Q: The target is the ligase-associated DNA damage response endonuclease PdeM from Rhodospirillales.

Target sequence: MNPAPFHIAGERVMLDPAGVLYWPAAKLLAVADLHLEKGSASARRGALVPPWDSRMTLDRLVQRVGFWRPDIVVALGDSFHDRDGPARLPTAEADRLRRIAAAARLFWVLGNHDPVPPAGLPGEHGETFQLGPLAFRHESHGRRPLPRDEAERAEICGHHHPKAKITTRGGTISRPCFVADAGRMIMPAFGAYTGGLDVLHPAISGLFPRGGRAFLLGSERLFSFGLAEIRAASS

Starting nanobody, numbered sequentially along the chain: DVQLQESGGGLVQAGGSLRLSCAASGSIDDFIAVGWWRQAPGKEREFVARIKPSGRSYLADSVKGRFTISIDSAENTLALQMNRLKPEDTAVYYCFAVGDDLYWGQGTQVTVSS

A model of the two together, with the target as the first chain:
Amino acid sequence: MNPAPFHIAGERVMLDPAGVLYWPAAKLLAVADLHLEKGSASARRGALVPPWDSRMTLDRLVQRVGFWRPDIVVALGDSFHDRDGPARLPTAEADRLRRIAAAARLFWVLGNHDPVPPAGLPGEHGETFQLGPLAFRHESHGRRPLPRDEAERAEICGHHHPKAKITTRGGTISRPCFVADAGRMIMPAFGAYTGGLDVLHPAISGLFPRGGRAFLLGSERLFSFGLAEIRAASS
Amino acid sequence: DVQLQESGGGLVQAGGSLRLSCAASGSIDDFIAVGWWRQAPGKEREFVARIKPSGRSYLADSVKGRFTISIDSAENTLALQMNRLKPEDTAVYYCFAVGDDLYWGQGTQVTVSS
């Protein structure tokens, strides 16, 4: 794993090929779009165990928390699936969250339709986590205006599940990515294996009217391209 | 397997102080973090304080300014100094340690009378 540095609002952050962001000055780890489900219970009943299973997602998160050893962990919305109403998170998943919360302050950023985490699970919650010049929210204020702290100089968001296409010798590949400029970053989805939006889609590109960069997730490193380069290659 | 043993609980009047200790079977400096959670009757277990081997600590807002957490490396113990105690601090206090897993002590009762 070879994380890449990026500067936003005068702050140095580390982009992790696993799809998390680490902010060394704050010892803060951010992760977007966990999509926790009842997939682990389905595996025990003989159903197929897909790679996007909630237990596997939380095992991956625990590994990155162990690597970065943050003091704060922020989940940027779409963390819980409320499809099964009264169902509790399975014990194994809850234990993984308790382990993270024992090692770090856990904060659940909630979007406009996110449920509050189930009773008995650790962590705080709110619409925005603000620390110094950085605001952590589910959806960019550029798409859904919200009151902003006067200290805010940049925002870190999820929601859009950004992907970018690049051409290689073996053909065109599409990878999850960070997309960012000097004042805004949209993180890749951590738990979702369904679609996502290409960074050239108006819902994403409209948030970066003066351009920006995409950082595509490789297995051991990130690959960086300007949005203008990506747009030119797609013509 | 990690063994954690709390001590120092008891009955105290509001405004008083108590000092909790937690002894660990392994070196405290080898854990990612050690700390305290508490559980009041009829309530969910709640975070109190955490300290890392680096000395960095974090306390819940409800106890910030009143409680202090520390590691005594020579005695291999974790301590929680609780000052200006309030009746709402009444709970069973659990020591925890984070290593390859999350380990808990058996708990010690703290009762704050008005």

A: The structures and binding outcomes discussed here are computed predictions, not measurements.

Q: Should the nanobody substitutions Y58Q+V98W go into affinity maturation?

A: No; they are predicted to undermine binding badly. In the starting design, Y58 in CDR2 rests against target R105, and V98 in CDR3 against target A102. The variant has no reliable placement on the target. Tryptophan may be too bulky beside that helix, or losing the tyrosine ring may matter. The starting design remains the incumbent.

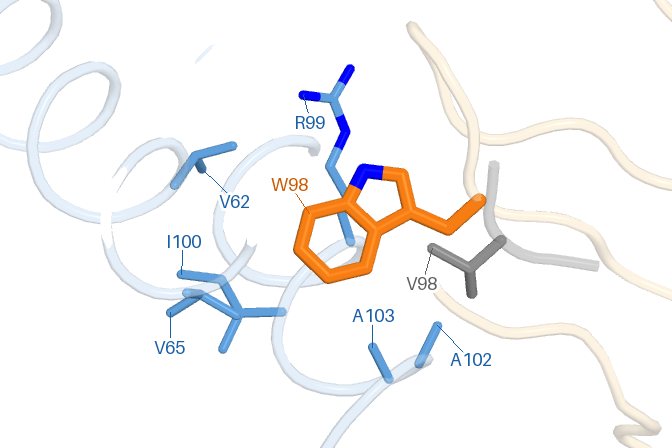
V98W near target R99, A102 and A103, with the old side chain gray, the new one orange and target residues blue. Throughout, dashed lines are the polar contacts of just the one model drawn; the text follows the consensus of the predictions, so the two can differ.

Q: Is the R56E+F96Y variant going to bind worse?

A: Yes, far worse in the prediction, so it is dropped. Binder R56 forms a salt bridge with target D71, despite lying against the like-charged target K27, and binder F96 contacts target A102. No dependable complex emerges. Glutamate could repel D71, while tyrosine adds a hydroxyl to a nonpolar contact.

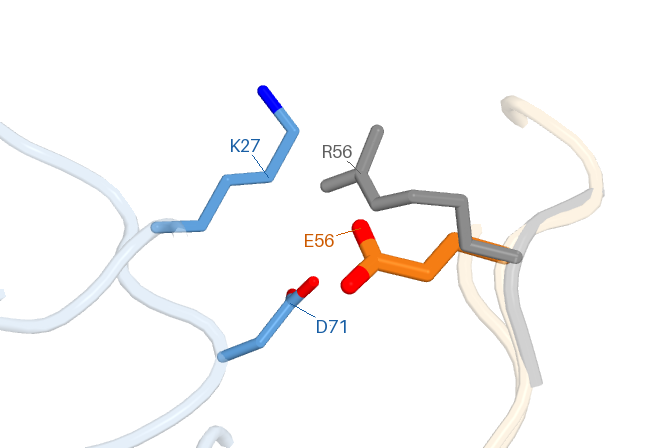
R56E laid onto the earlier design's pose, with target K27 and D71.

Q: What does K52D+Y58D do to target engagement?

A: Probably weakens it greatly, and the incumbent stays. Binder K52 pairs with target D71 and hydrogen-bonds to the backbone of target P70 and A103. Aspartate can replace neither role, and the second substitution removes the ring against target R105. The variant's position is uncertain, but two new acids near D71 plausibly cause repulsion.

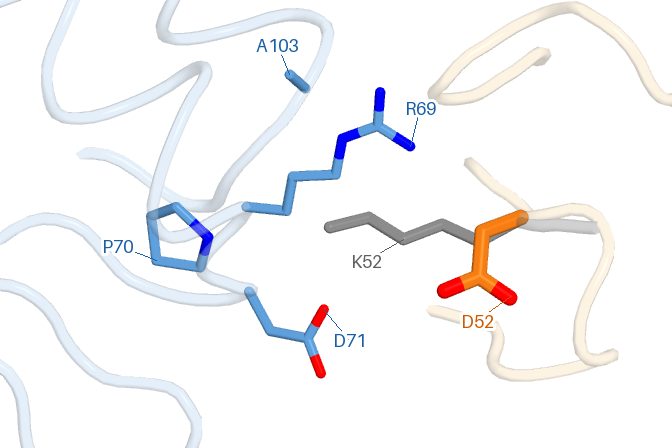
K52D laid onto the earlier design's pose, with target P70, D71 and A103.

Q: Compared with the incumbent, does K52R+S54D improve binding?

A: No, predicted binding declines, and neither substitution is kept. Binder R52 makes the same salt bridge and backbone hydrogen bonds as the lysine, while position 54 has no steady target contact as serine or aspartate. The contacts do not explain the decline.

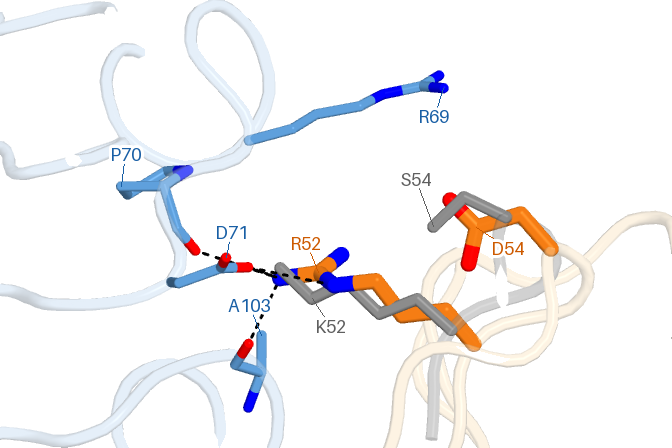
K52R and S54D, with target R69, P70, D71 and A103.

Q: Does Y58W+G99E make a better or a worse binder?

A: A better one, by prediction, and it becomes the incumbent. The ring at binder position 58 trades target R105 for target D71, the residue that binder K52 and R56 already engage. Binder G99 only grazes target R99, and its glutamate replacement has no steady contact. Elsewhere, binder V98 gains contact with target A103, while binder D100 loses a backbone hydrogen bond to target R99. The broader ring may improve the fit around D71, but either substitution could account for the gain.

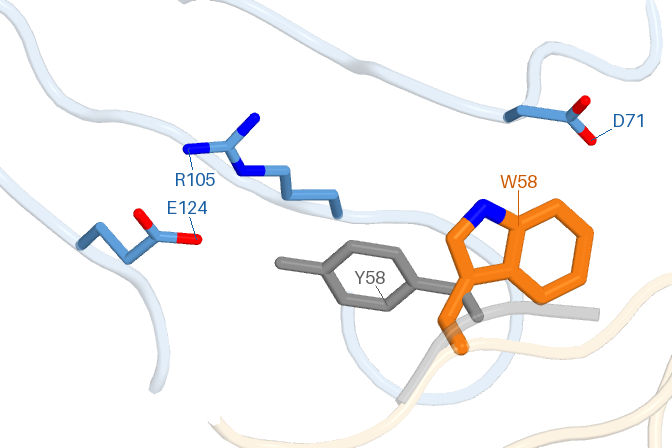
Y58W, with target D71, R105 and E124.

Q: Should V98M+D101Y be carried forward?

A: No; the pair is predicted to damage binding severely. Binder V98 now nestles against target R99, A102 and A103, whereas binder D101 just brushes target R99. The variant finds no convincing pose. Methionine's longer chain may not fit where compact valine does, though exchanging an acid for a ring near the arginine could also cost.

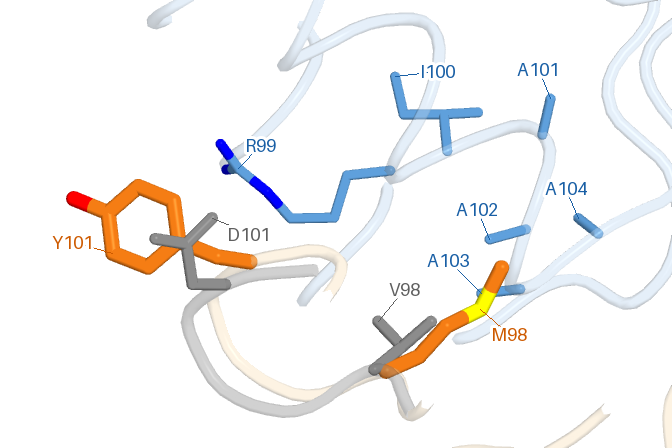
V98M and D101Y laid onto the earlier design's pose, with target R99, A102 and A103.

Q: Will I32P+L102Q bind worse than the incumbent?

A: Yes, the prediction is much worse, and the pair is discarded. Binder I32 in CDR1 lightly touches target R69 and A103, and binder L102 in CDR3 lies against target R98, R99 and A102. The variant cannot be placed with confidence. Glutamine may suit the nonpolar stems of those arginines less than leucine does, and proline may distort CDR1.

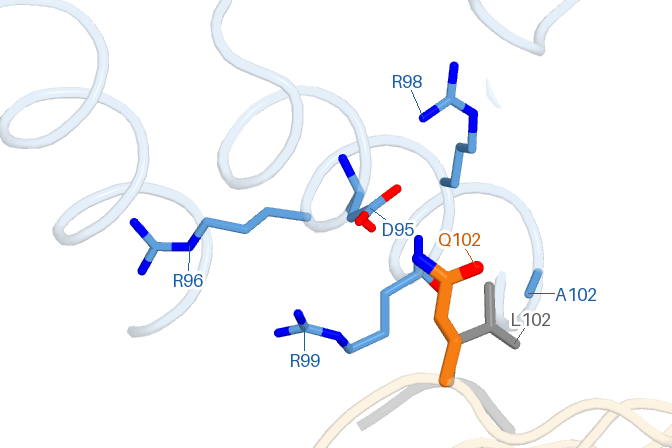
L102Q laid onto the earlier design's pose, with target R98, R99 and A102.

Q: What follows for engagement from V98Q+L102V?

A: Probably far weaker engagement, so the incumbent holds. Both original binder residues cover the target helix around R99 and A102. One becomes polar and the other shorter, and no trustworthy arrangement results. This suggests that the helix needs nonpolar side chains of the right reach.

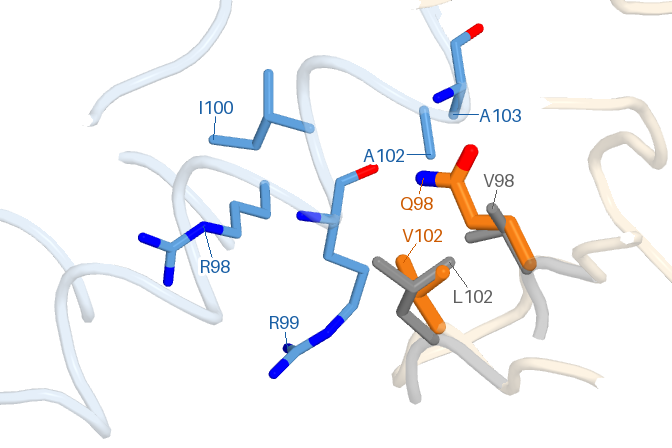
L102V and V98Q laid onto the earlier design's pose, with target R98, R99, A102 and A103.

Q: Does the K52R+R56S version improve on the incumbent?

A: No, computed binding falls sharply, and it is set aside. Binder K52 and R56 both form salt bridges with target D71. Arginine keeps the charge at 52, but serine removes it at 56, and the binding mode becomes uncertain. Losing a bridge is a plausible cause, although K52R also appears in an earlier losing step.

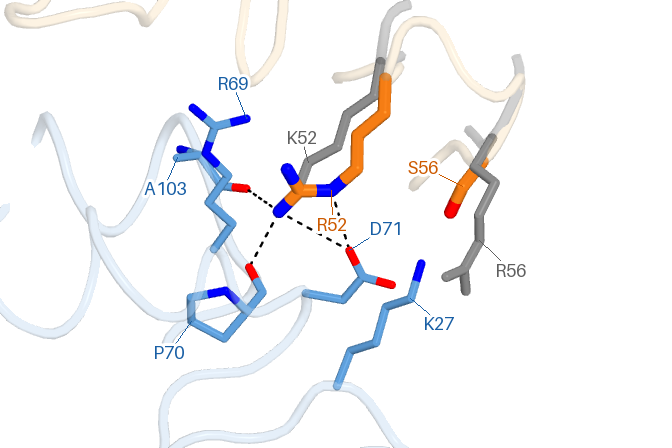
K52R and R56S, with target K27, P70, D71 and A103.

Q: Is the binder better or worse with D29F+S54D?

A: Better, as modelled, and this is the new incumbent. Neither binder position 29 in CDR1 nor 54 in CDR2 has a steady target contact before or after, so the contacts leave the gain unexplained. An effect on loop shape is conceivable. S54D loses alongside K52R and wins here, but with different partners and backgrounds, its own effect is unknown.

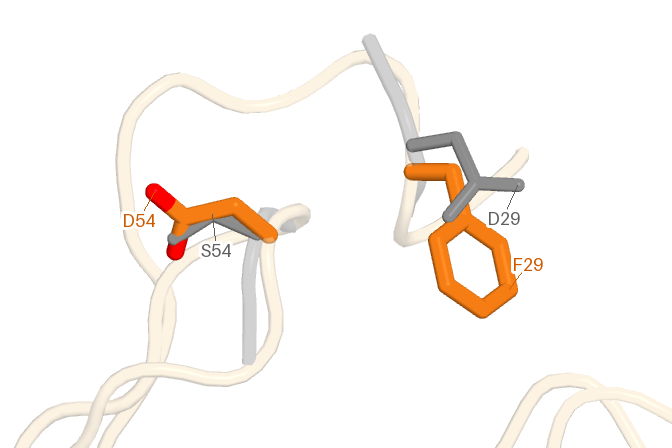
D29F and S54D, with no target residue close enough to be drawn.

Q: Should R56Y+F96W go into the next round?

A: No; they are expected to undermine binding heavily. Binder R56 leans on target K27 and pairs with target D71, while binder F96 meets target A102. The variant has no well-defined pose. Tyrosine cannot form the salt bridge, and tryptophan may crowd the alanine.

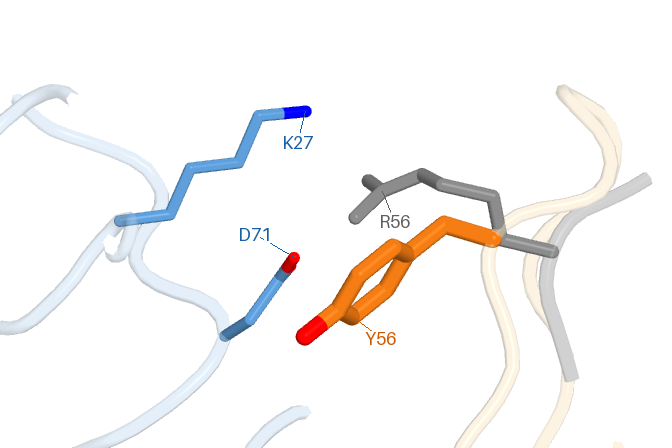
R56Y, with target K27 and D71.

Q: Is R50W+V98W going to bind worse?

A: Yes, predicted binding is far worse, and the incumbent is unchanged. Binder R50 in CDR2 hydrogen-bonds to the backbone of target A102 and lies along target A103 and A104, while binder V98 covers the same helix end. No reliable complex is found. Two tryptophans may overfill this space and sacrifice the arginine's hydrogen bond.

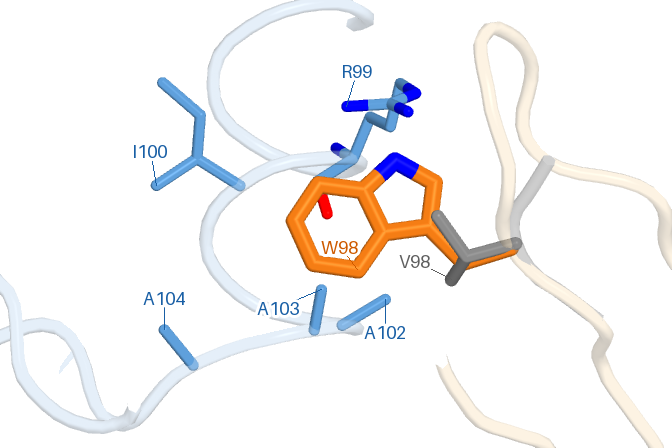
V98W laid onto the earlier design's pose, with target R99, A102, A103 and A104.

Q: How does R56S+D101R affect engagement?

A: It probably weakens it greatly, so it is not kept. Binder S56 has no steady contact, giving up both target K27 and the salt bridge to target D71. Binder W58 also shifts from D71 back to target R105. Binder R101 skims target R99 as the aspartate does, but now with like charge. The weakened hold on D71 is a likely contributor, and repulsion from R99 may add to it.

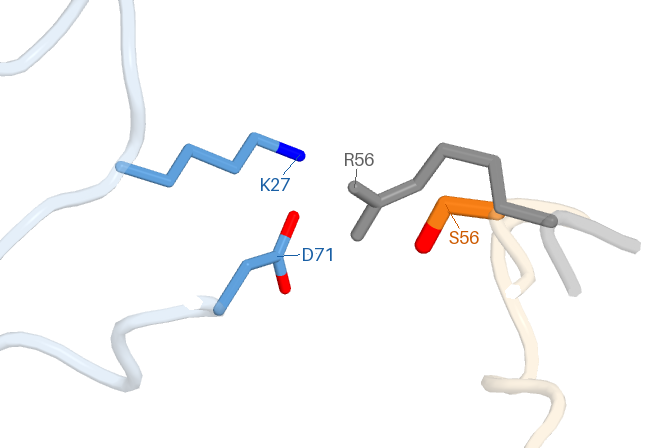
R56S, with target K27 and D71.

Q: Against the incumbent, does R50M+D100Q improve binding?

A: No, predicted binding drops steeply, and the pair is rejected. Methionine cannot donate binder R50's hydrogen bond to the backbone of target A102, and glutamine removes the charge of binder D100, which only grazes target R99. The variant's placement is unresolved. R50 has more contact to lose, making it the likelier cause, though this is an inference.

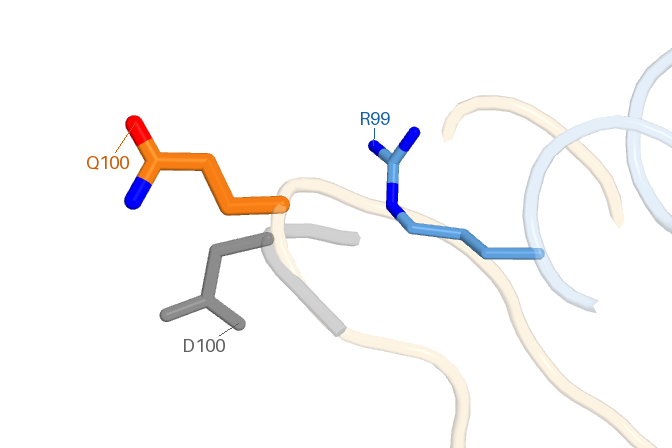
D100Q laid onto the earlier design's pose, with target R99.

Q: Does R56S+E99G give a better or a worse binder?

A: A much worse one, by prediction, so the incumbent stands. Serine again removes binder R56's salt bridge to target D71. In the current incumbent, binder E99 makes a backbone hydrogen bond to target R99, which a more flexible glycine might hold less steadily. No confident structure of the complex is available to separate these effects.

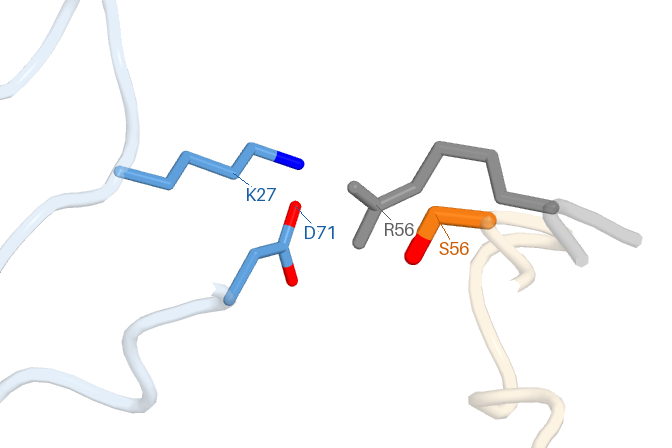
R56S, with target K27 and D71.

Q: Which design is best overall?

A: The one carrying D29F+S54D+Y58W+G99E. It is predicted to bind far better than the start, with a confidently modelled interface.

Final sequence: DVQLQESGGGLVQAGGSLRLSCAASGSIFDFIAVGWWRQAPGKEREFVARIKPDGRSWLADSVKGRFTISIDSAENTLALQMNRLKPEDTAVYYCFAVEDDLYWGQGTQVTVSS

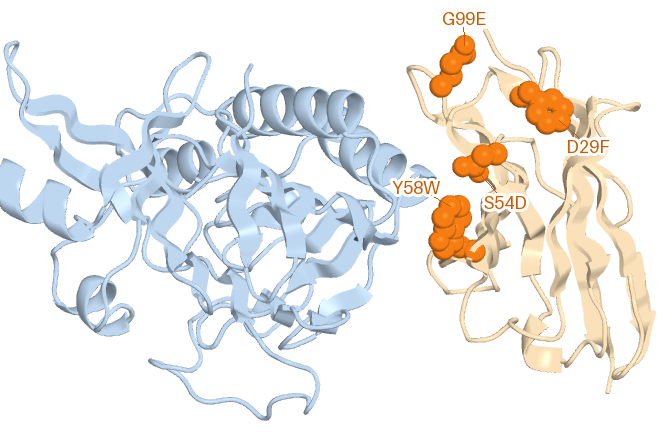
The final complex, with the target pale blue, the binder pale orange and side chains that differ from the start as orange spheres.

Q: What does this target want from a binder?

A: The predictions favor positive charge around target D71, supplied by binder K52 and R56, with W58 lying against the same aspartate. They favor keeping binder R50, which joins K52 in hydrogen-bonding to the target backbone at A102 and A103.

Along the target helix from R98 to A103, they favor closely fitted nonpolar side chains: binder A33, F96, V98 and L102. Binder E99 adds a backbone hydrogen bond to target R99, and framework W37 rests on target P122. Binder F29 and D54 accompany a predicted gain without steady contacts.

The predictions disfavor acids at binder positions 52 and 56, replacing either R50 or R56, larger or more polar residues at 96 and 98, and a shorter or polar residue at 102. Every step changes two residues, so these preferences are inferred from pairs of substitutions.